How do you cover a greasy patch that has acids along its edge? That is the problem posed by our target, a response regulatory domain-containing protein from Alphaproteobacteria. One of its helices displays isoleucines, a phenylalanine and a methionine right beside carboxylates, which need water or a polar partner.

Here is the target: MPLSGKRILVVEDEPIIAFALEDMLLEDGADVVAVGSLEEGLDQAEAGVFDFAILDINLHGEKSYPIAFRLGSKGVRFVFASGYGDAEHPEELAHVTTLTKPYVLADIRNIAVGG

And here is our starting minibinder, 72 residues long: QSERERERRKLRAELAFVERLMEVVRARRDRLRRAAAEAGGADEETRRRLAKAERFLVILRRRKRRLERLLQ

Here is the predicted structure of the unmutated complex.
Amino acid sequence: MPLSGKRILVVEDEPIIAFALEDMLLEDGADVVAVGSLEEGLDQAEAGVFDFAILDINLHGEKSYPIAFRLGSKGVRFVFASGYGDAEHPEELAHVTTLTKPYVLADIRNIAVGG
Amino acid sequence: QSERERERRKLRAELAFVERLMEVVRARRDRLRRAAAEAGGADEETRRRLAKAERFLVILRRRKRRLERLLQ
């Protein structure tokens, strides 16, 4: 399985999207931790060990950037998932791959596999 | 007019995403059903996951119908 041995953090506040992402990643063999809030995401970024992360930019009206900074400081690869519309990142995160909905779920899989 | 065009693009993009989500949730439901049949019945965790998948499909079908009406 292409993600066997990978531990992936998903931070997504919409339950249907989180369910779909988790299912796809589990089917590929990943060990997935999915959480739905900035607080839970920060707890996981601080305490957990991950190979890859997928971060929704907006979590119940709050930006996920604190999670991104913590993961970056630990050397964890991640991508942003964005709702429809323009998204501007802090300059320190301008290089991060951002997938705008309706992103192709396979693109997330491919990025996760590549690392 | 360019605002109207932008809004229609957003609606089409959302519809496409809803349809992709429906495909994924349906496949998960079907996999859970097969696993339960092979095990001679669903345990409590599998039943909860099946109920969630069915609930999500209801929500997604309603979203799809709404988006289709808005695009007519």
């Amino acid at each position: 399985m292409p993600l066997s041995g990978k531990r992936i953090l998903v931070v997504e506040d919409e339950p249907i999207i989180a369910f779909a992402l988790e299912d796809m990643l589990l089917e590929d063999g990943a060990d997935v931790v999915a959480v739905g809030s900035l607080e839970e995401g920060l707890d996981q970024a601080e305490a957990g060990v991950f190979d890859f992360a997928i971060l929704d930019i907006n979590l119940h009206g709050e930006k996920s950037y604190p999670i991104a900074f913590r993961l970056g400081s630990k050397g964890v690869r991640f991508v942003f998932a964005s709702g429809y519309g323009d998204a501007e990142h802090p300059e320190e995160l301008a290089h991060v791959t951002t997938l705008t909905k309706p992103y192709v779920l396979a693109d997330i899989r491919n990025i996760a596999v590549g690392g | 007019q360019s605002e109207r065009e932008r809004e229609r693009r957003k609606l089409r993009a959302e519809l496409a995403f809803v349809e992709r989500l429906m495909e994924v949730v349906r496949a998960r439901r079907d996999r859970l059903r097969r696993a339960a049949a092979e095990a001679g019945g669903a345990d409590e965790e599998t039943r909860r996951r099946l109920a969630k998948a069915e609930r999500f499909l209801v929500i997604l079908r309603r979203r799809k119908r709404r988006l289709e009406r808005l695009l007519q």

Every structure and binding effect we discuss is computed, and none is measured.

The binder's first helix sets F17 against target I17 and the loop around P102, while its R28 and R31 meet target D23. Its second helix covers target I16 and F19. At each step we compare a variant with the reference, the best design so far, and keep the substitutions only if they improve on it.

We begin with L21V and V25Y. Predicted binding by this variant resembles that of the reference. Binder position 21 moves from target I17 to A20, and position 25 trades target F19 for a hydrogen bond to D23. The whole binder shifts, apparently into an arrangement of similar merit.

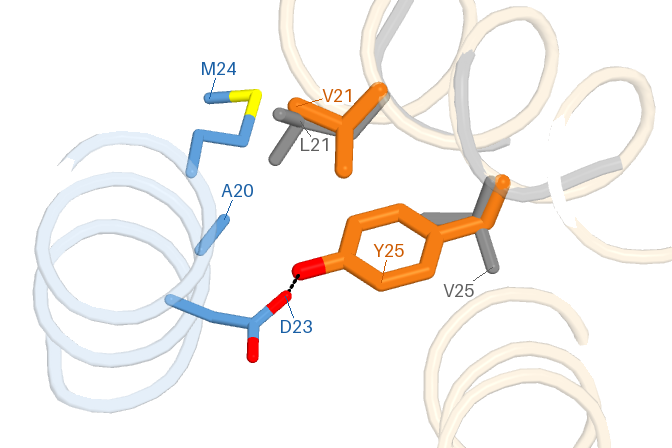
V25Y and L21V near target A20, D23 and M24, the old binder overlaid on the new pose, with old side chains gray, new ones orange and target residues blue. Dashes in these pictures mark polar contacts in a single prediction; the text goes by what most predictions agree on, which may be fewer bonds.

If A16S and A35R are made, the binder is predicted to bind far better, and this becomes our reference. Neither first-helix position touches the target steadily, before or after. Elsewhere, binder R20, L21 and R49 pick up target P102, I16 and F19 respectively, while other contacts lapse. The effect may be indirect, and we cannot assign it to either substitution.

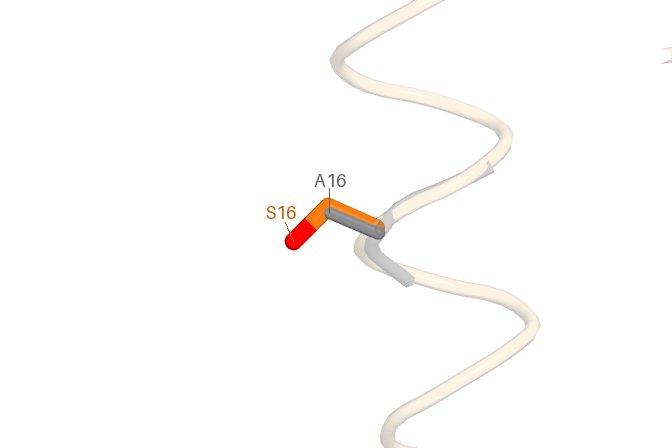
A16S, the old binder overlaid on the new pose, with no target residue near enough to draw.

Bearing R28Q and A51G, the binder is expected to bind with about unchanged strength. Binder R28 forms salt bridges with target D23 and E27; glutamine instead hydrogen-bonds to D23 and the backbone of A20. Binder R35 takes over E27, which may compensate. Position 51, on the second helix, stays out of contact.

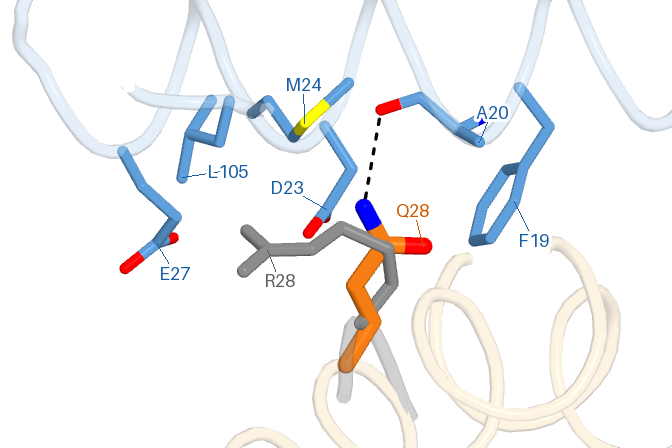
R28Q beside target A20, D23 and E27.

Where R49K and F56M are made, predicted affinity drops sharply. In the reference, both second-helix residues lean on target F19, and F56 also covers target P15 and I16. The variant cannot be placed reliably, so we can only suspect that a flexible methionine is a poor replacement for that broad ring.

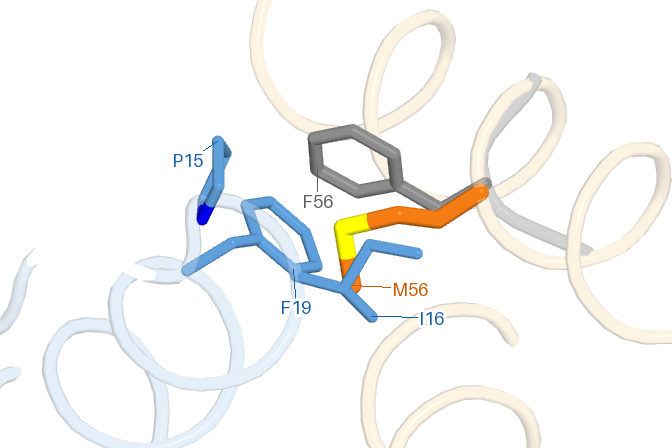
F56M overlaid on the earlier pose, with target P15, I16 and F19.

Next come F17G and R28V, and modelled binding is close to that of the reference. Binder F17 lies against target I17, K101 and P102, whereas glycine only grazes P102. Valine gives up the arginine's salt bridges and rests on target F19 and D23, while binder R35 again finds target E27. The contacts do not explain why losing a whole ring costs so little.

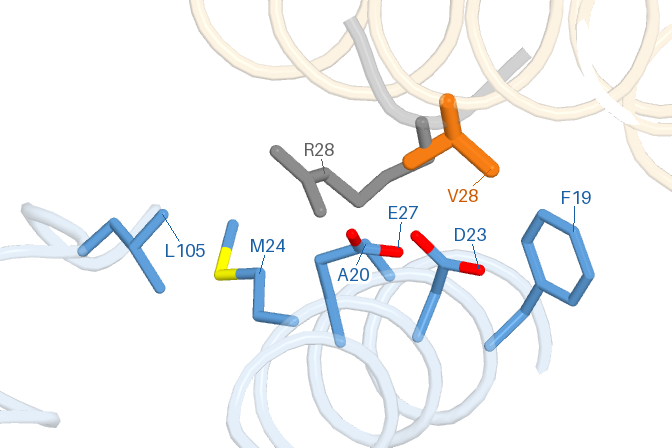
R28V among target F19, D23 and E27.

If we make V24E and T46A, the binder is expected to bind far worse. Binder V24 lightly brushes target A20, M24 and Y103, and binder T46 has no lasting contact. No dependable pose emerges. A carboxylate may be costly in these largely nonpolar surroundings, at least in this version of the binder.

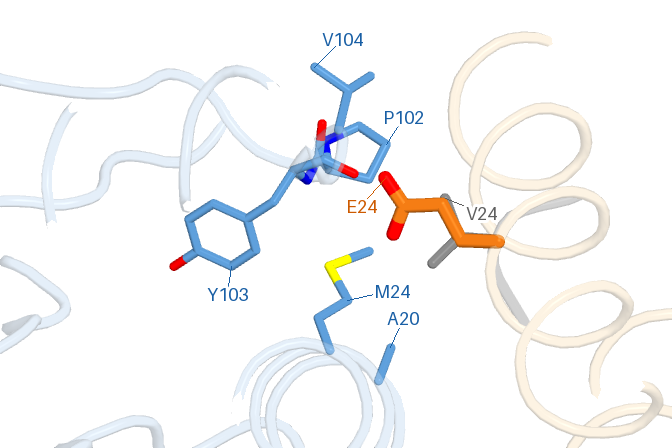
V24E overlaid on the earlier pose, near target A20, M24 and Y103.

Carrying V24E and E44P, the binder binds much less strongly in the prediction, again without a trustworthy pose. Binder E44 has no steady target contact to lose. The shared glutamate is the natural suspect in this background, although proline could also disturb the second helix.

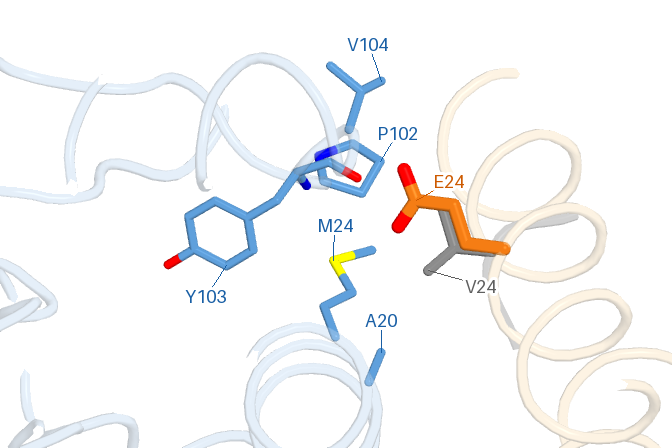
V24E set on the earlier pose, with target M24, P102 and V104.

With A13R and R28K, computed affinity falls steeply. Binder A13 makes no regular contact in the reference, while R28 lies along target A20 and M24 and pairs with D23 and E27. The variant's placement is uncertain. Since variants with glutamine or valine at 28 hold up, the bulky arginine at 13 may be the trouble, but we cannot clear the lysine.

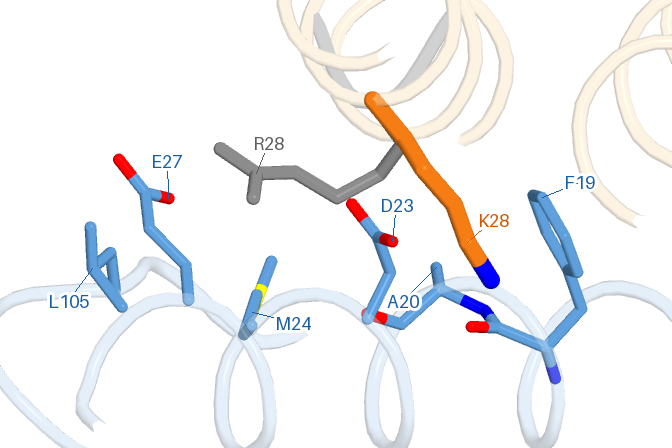
R28K overlaid on the earlier pose, facing target D23, M24 and E27.

Predicted binding by the L21Y and F56P variant trails far behind that of the reference. Binder L21 sits on target I16 and I17, and binder F56 covers the same hydrophobic ridge from the other helix. We have no credible new pose. Tyrosine might crowd the ridge, while proline removes a ring and a helical backbone hydrogen bond.

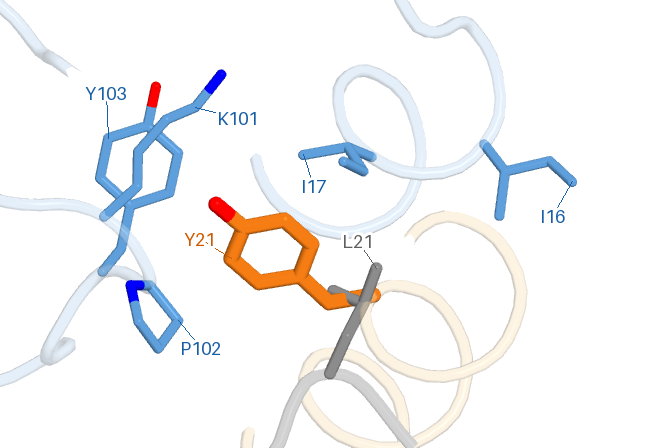
L21Y near target I16, I17 and P102.

If R28Q and E45A are made, the binder is predicted to bind about equally well. Glutamine again replaces the salt bridges with hydrogen bonds to target A20 and D23, and binder R35 reaches target E27. Binder position 45 has no steady contact either way. So a positive charge at 28 looks dispensable.

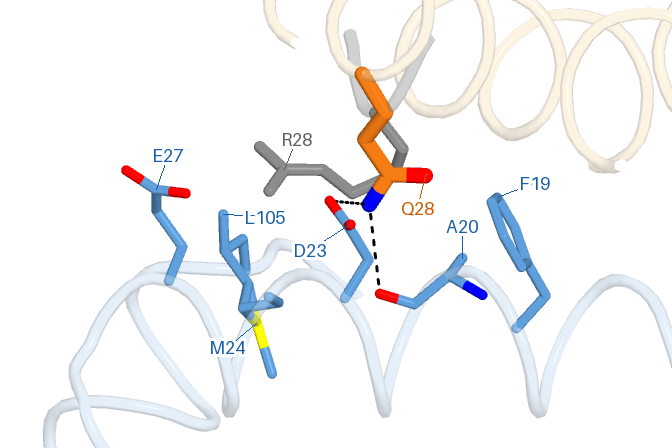
R28Q with target A20, D23 and M24.

Bearing L32H and D43N, the binder is predicted to bind more strongly, and we adopt it as the reference. On the first helix, L32 only skims target F19 and D23; histidine settles against D23 and hydrogen-bonds to it, although binder R31 loses its bridge to that acid. A polar partner plausibly suits the carboxylate better than leucine does. Binder position 43, in a loop, stays off the target, but may contribute indirectly.

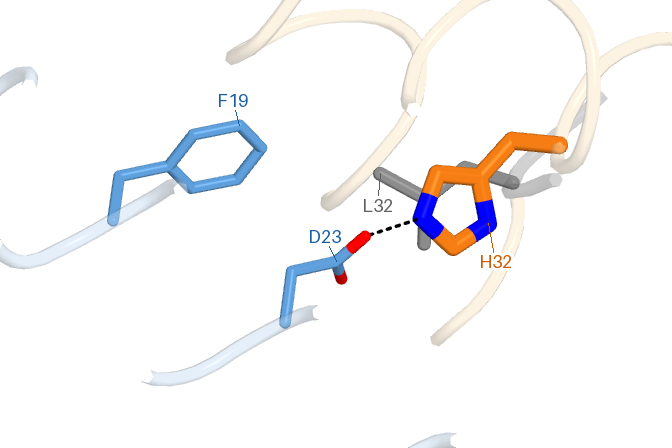
L32H beside target F19 and D23.

Where A13K and F17A are made, modelled affinity plunges. In this reference, binder A13 touches target Y84, and binder F17 spans target I17, K101 and P102. The variant has no reliable pose. Losing the ring may hurt, but glycine was tolerated there earlier, so suspicion also falls on a long cation at 13.

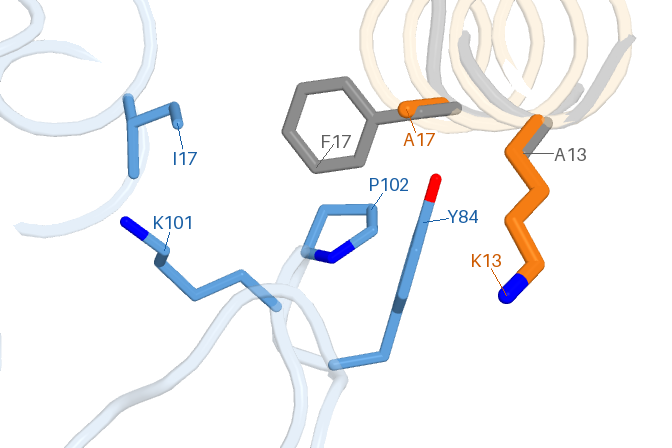
F17A and A13K overlaid on the earlier pose, with target I17, Y84, K101 and P102.

Our next step pairs F17V with R49V, and expected binding falls far short of the reference. We remove the same ring, together with the salt bridge that binder R49 now makes to target D23, and the new contacts cannot be trusted. Either loss could matter, as could valine's modest taste for helices.

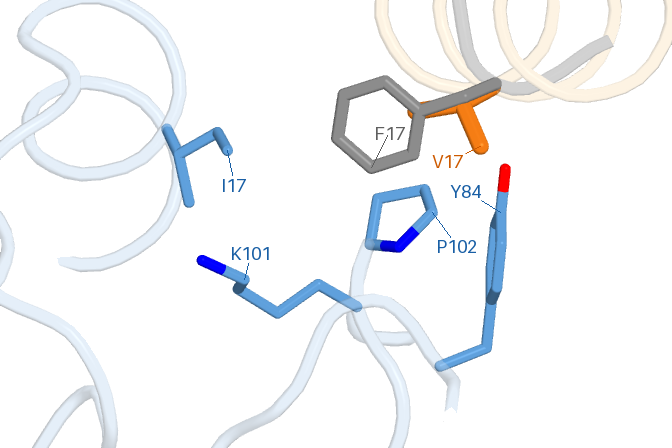
F17V set on the earlier pose, near target I17, K101 and P102.

If V24E and V25L are made, the binder is predicted to bind better, giving us a new reference. Binder V25 hardly reaches target I16, whereas the longer leucine lies on F19 and A20. Binder position 24 contacts target M24 before and after, and the binder's K10 and E14 now engage target Y84. Notice that V24E appeared in two large losses. Perhaps the leucine, or the inherited H32 and N43, let it fit here; no variant separates these possibilities.

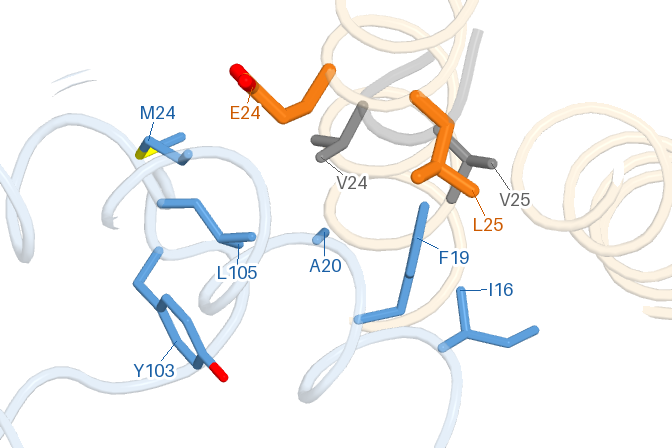
V24E and V25L with target I16, F19, A20 and M24.

Carrying L25M and R63N, the binder is computed to bind much less strongly. Binder position 25 leaves target F19 and A20 for M24, and position 63 swaps its salt bridge with target E14 for contact with I16. The pose shifts, bringing the binder's own E14 close to the target's E14. Repulsion between those acids may add to the cost of the displaced packing.

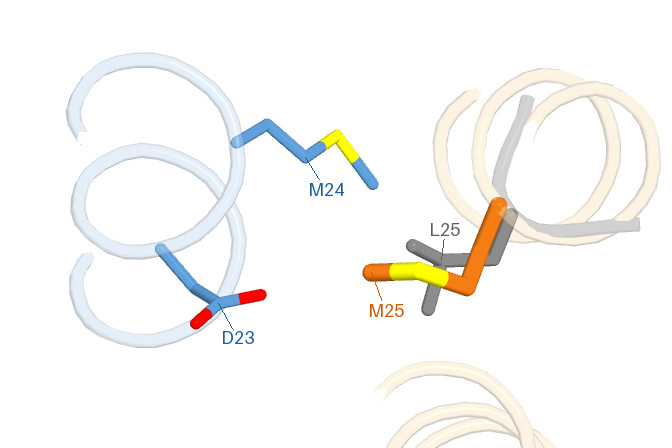
L25M near target D23 and M24, the old binder overlaid on the new pose.

Where L25I and F56Y are made, predicted affinity is roughly preserved. Isoleucine keeps target F19 and A20 and adds I16. Tyrosine still covers target I16 and F19, though it lets go of P15. A branched hydrophobe and an aromatic ring seem to do much the same jobs as before.

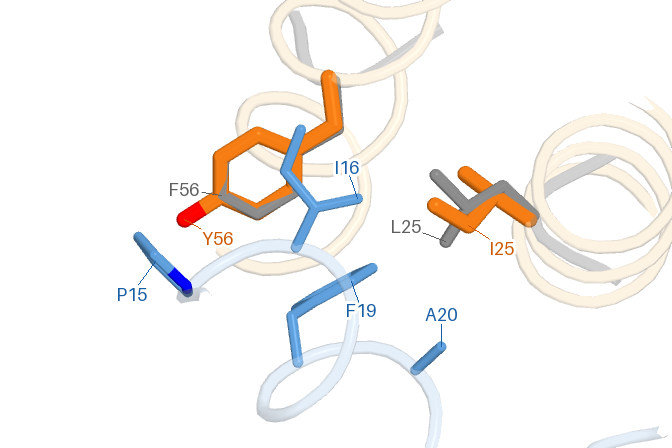
F56Y and L25I against target P15, I16, F19 and A20.

Computed binding by the K10H and E24N variant is similar to that of the reference. Histidine rests on target Y84, as lysine does. Asparagine loosens the glutamate's contact with target M24 to a light touch, suggesting that the binder has no particular need for an acid at 24.

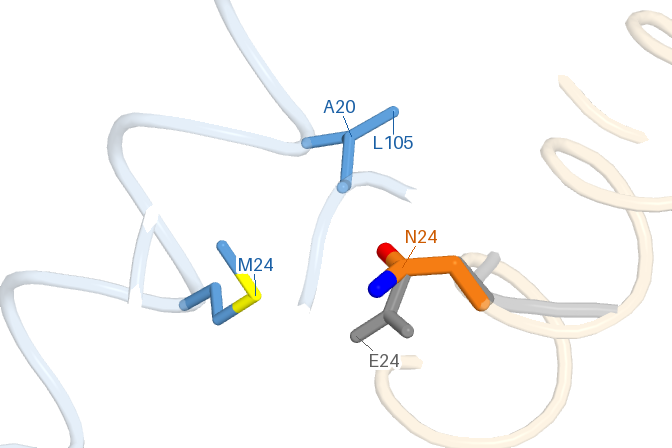
E24N near target A20, M24 and L105.

If we make L60Q and R63L, the binder is expected to bind about as well. On the second helix, glutamine keeps the old leucine's contact with target I16, while position 63 gives up its bridge to target E14. That bridge therefore seems optional, and its loss alone is unlikely to explain the earlier drop with L25M and R63N.

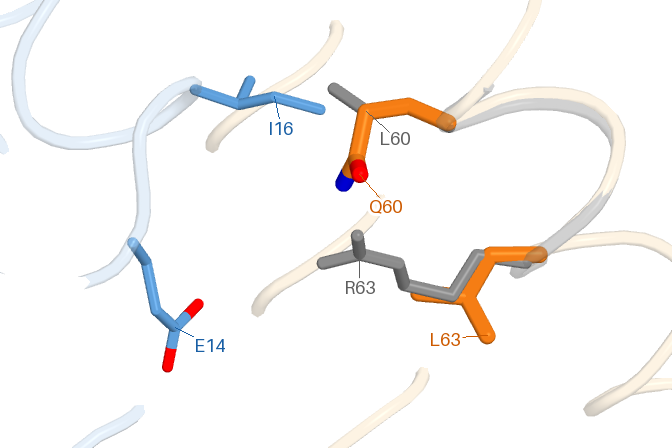
L60Q and R63L beside target E14 and I16.

Our best design, then, carries A16S, V24E, V25L, L32H, A35R and D43N. It has a confidently modelled interface and is predicted to bind far better than the start.

Here is its sequence: QSERERERRKLRAELSFVERLMEELRARRDRHRRRAAEAGGANEETRRRLAKAERFLVILRRRKRRLERLLQ

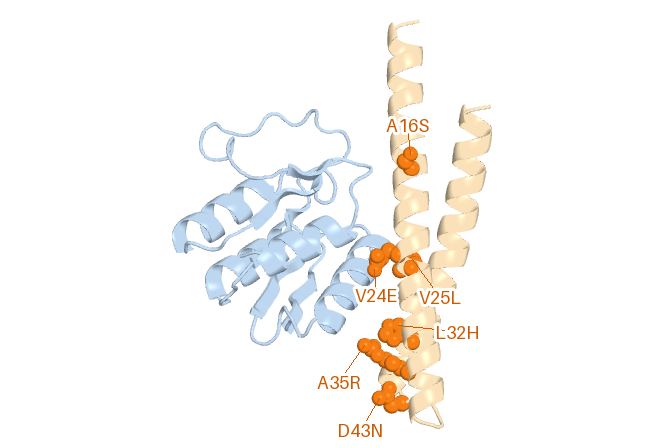
The final complex, target pale blue and binder pale orange, with side chains that differ from the start as orange spheres.

So what does this target want? The predictions favor hydrophobic cover over its I16, F19 and A20, supplied by binder L21, leucine or isoleucine at 25, and an aromatic ring at 56. Binder F17 is worth keeping against the target's P102 loop, although one variant manages without it. At the acidic edge, they favor polar partners for target D23, notably binder H32 and R49, with arginine or glutamine both serving at 28. They also favor keeping S16 and R35 together, for reasons the contacts leave unclear. Binder positions 10, 60 and 63 allow some variety, and an acid at 24 depends on its context.

Because the substitutions come in pairs, the cautions are inferences. The predictions argue against long cations at binder position 13, against replacing the ring at 56 with methionine or proline, and against changes that pull position 25 off target F19 and A20 while bringing acids face to face.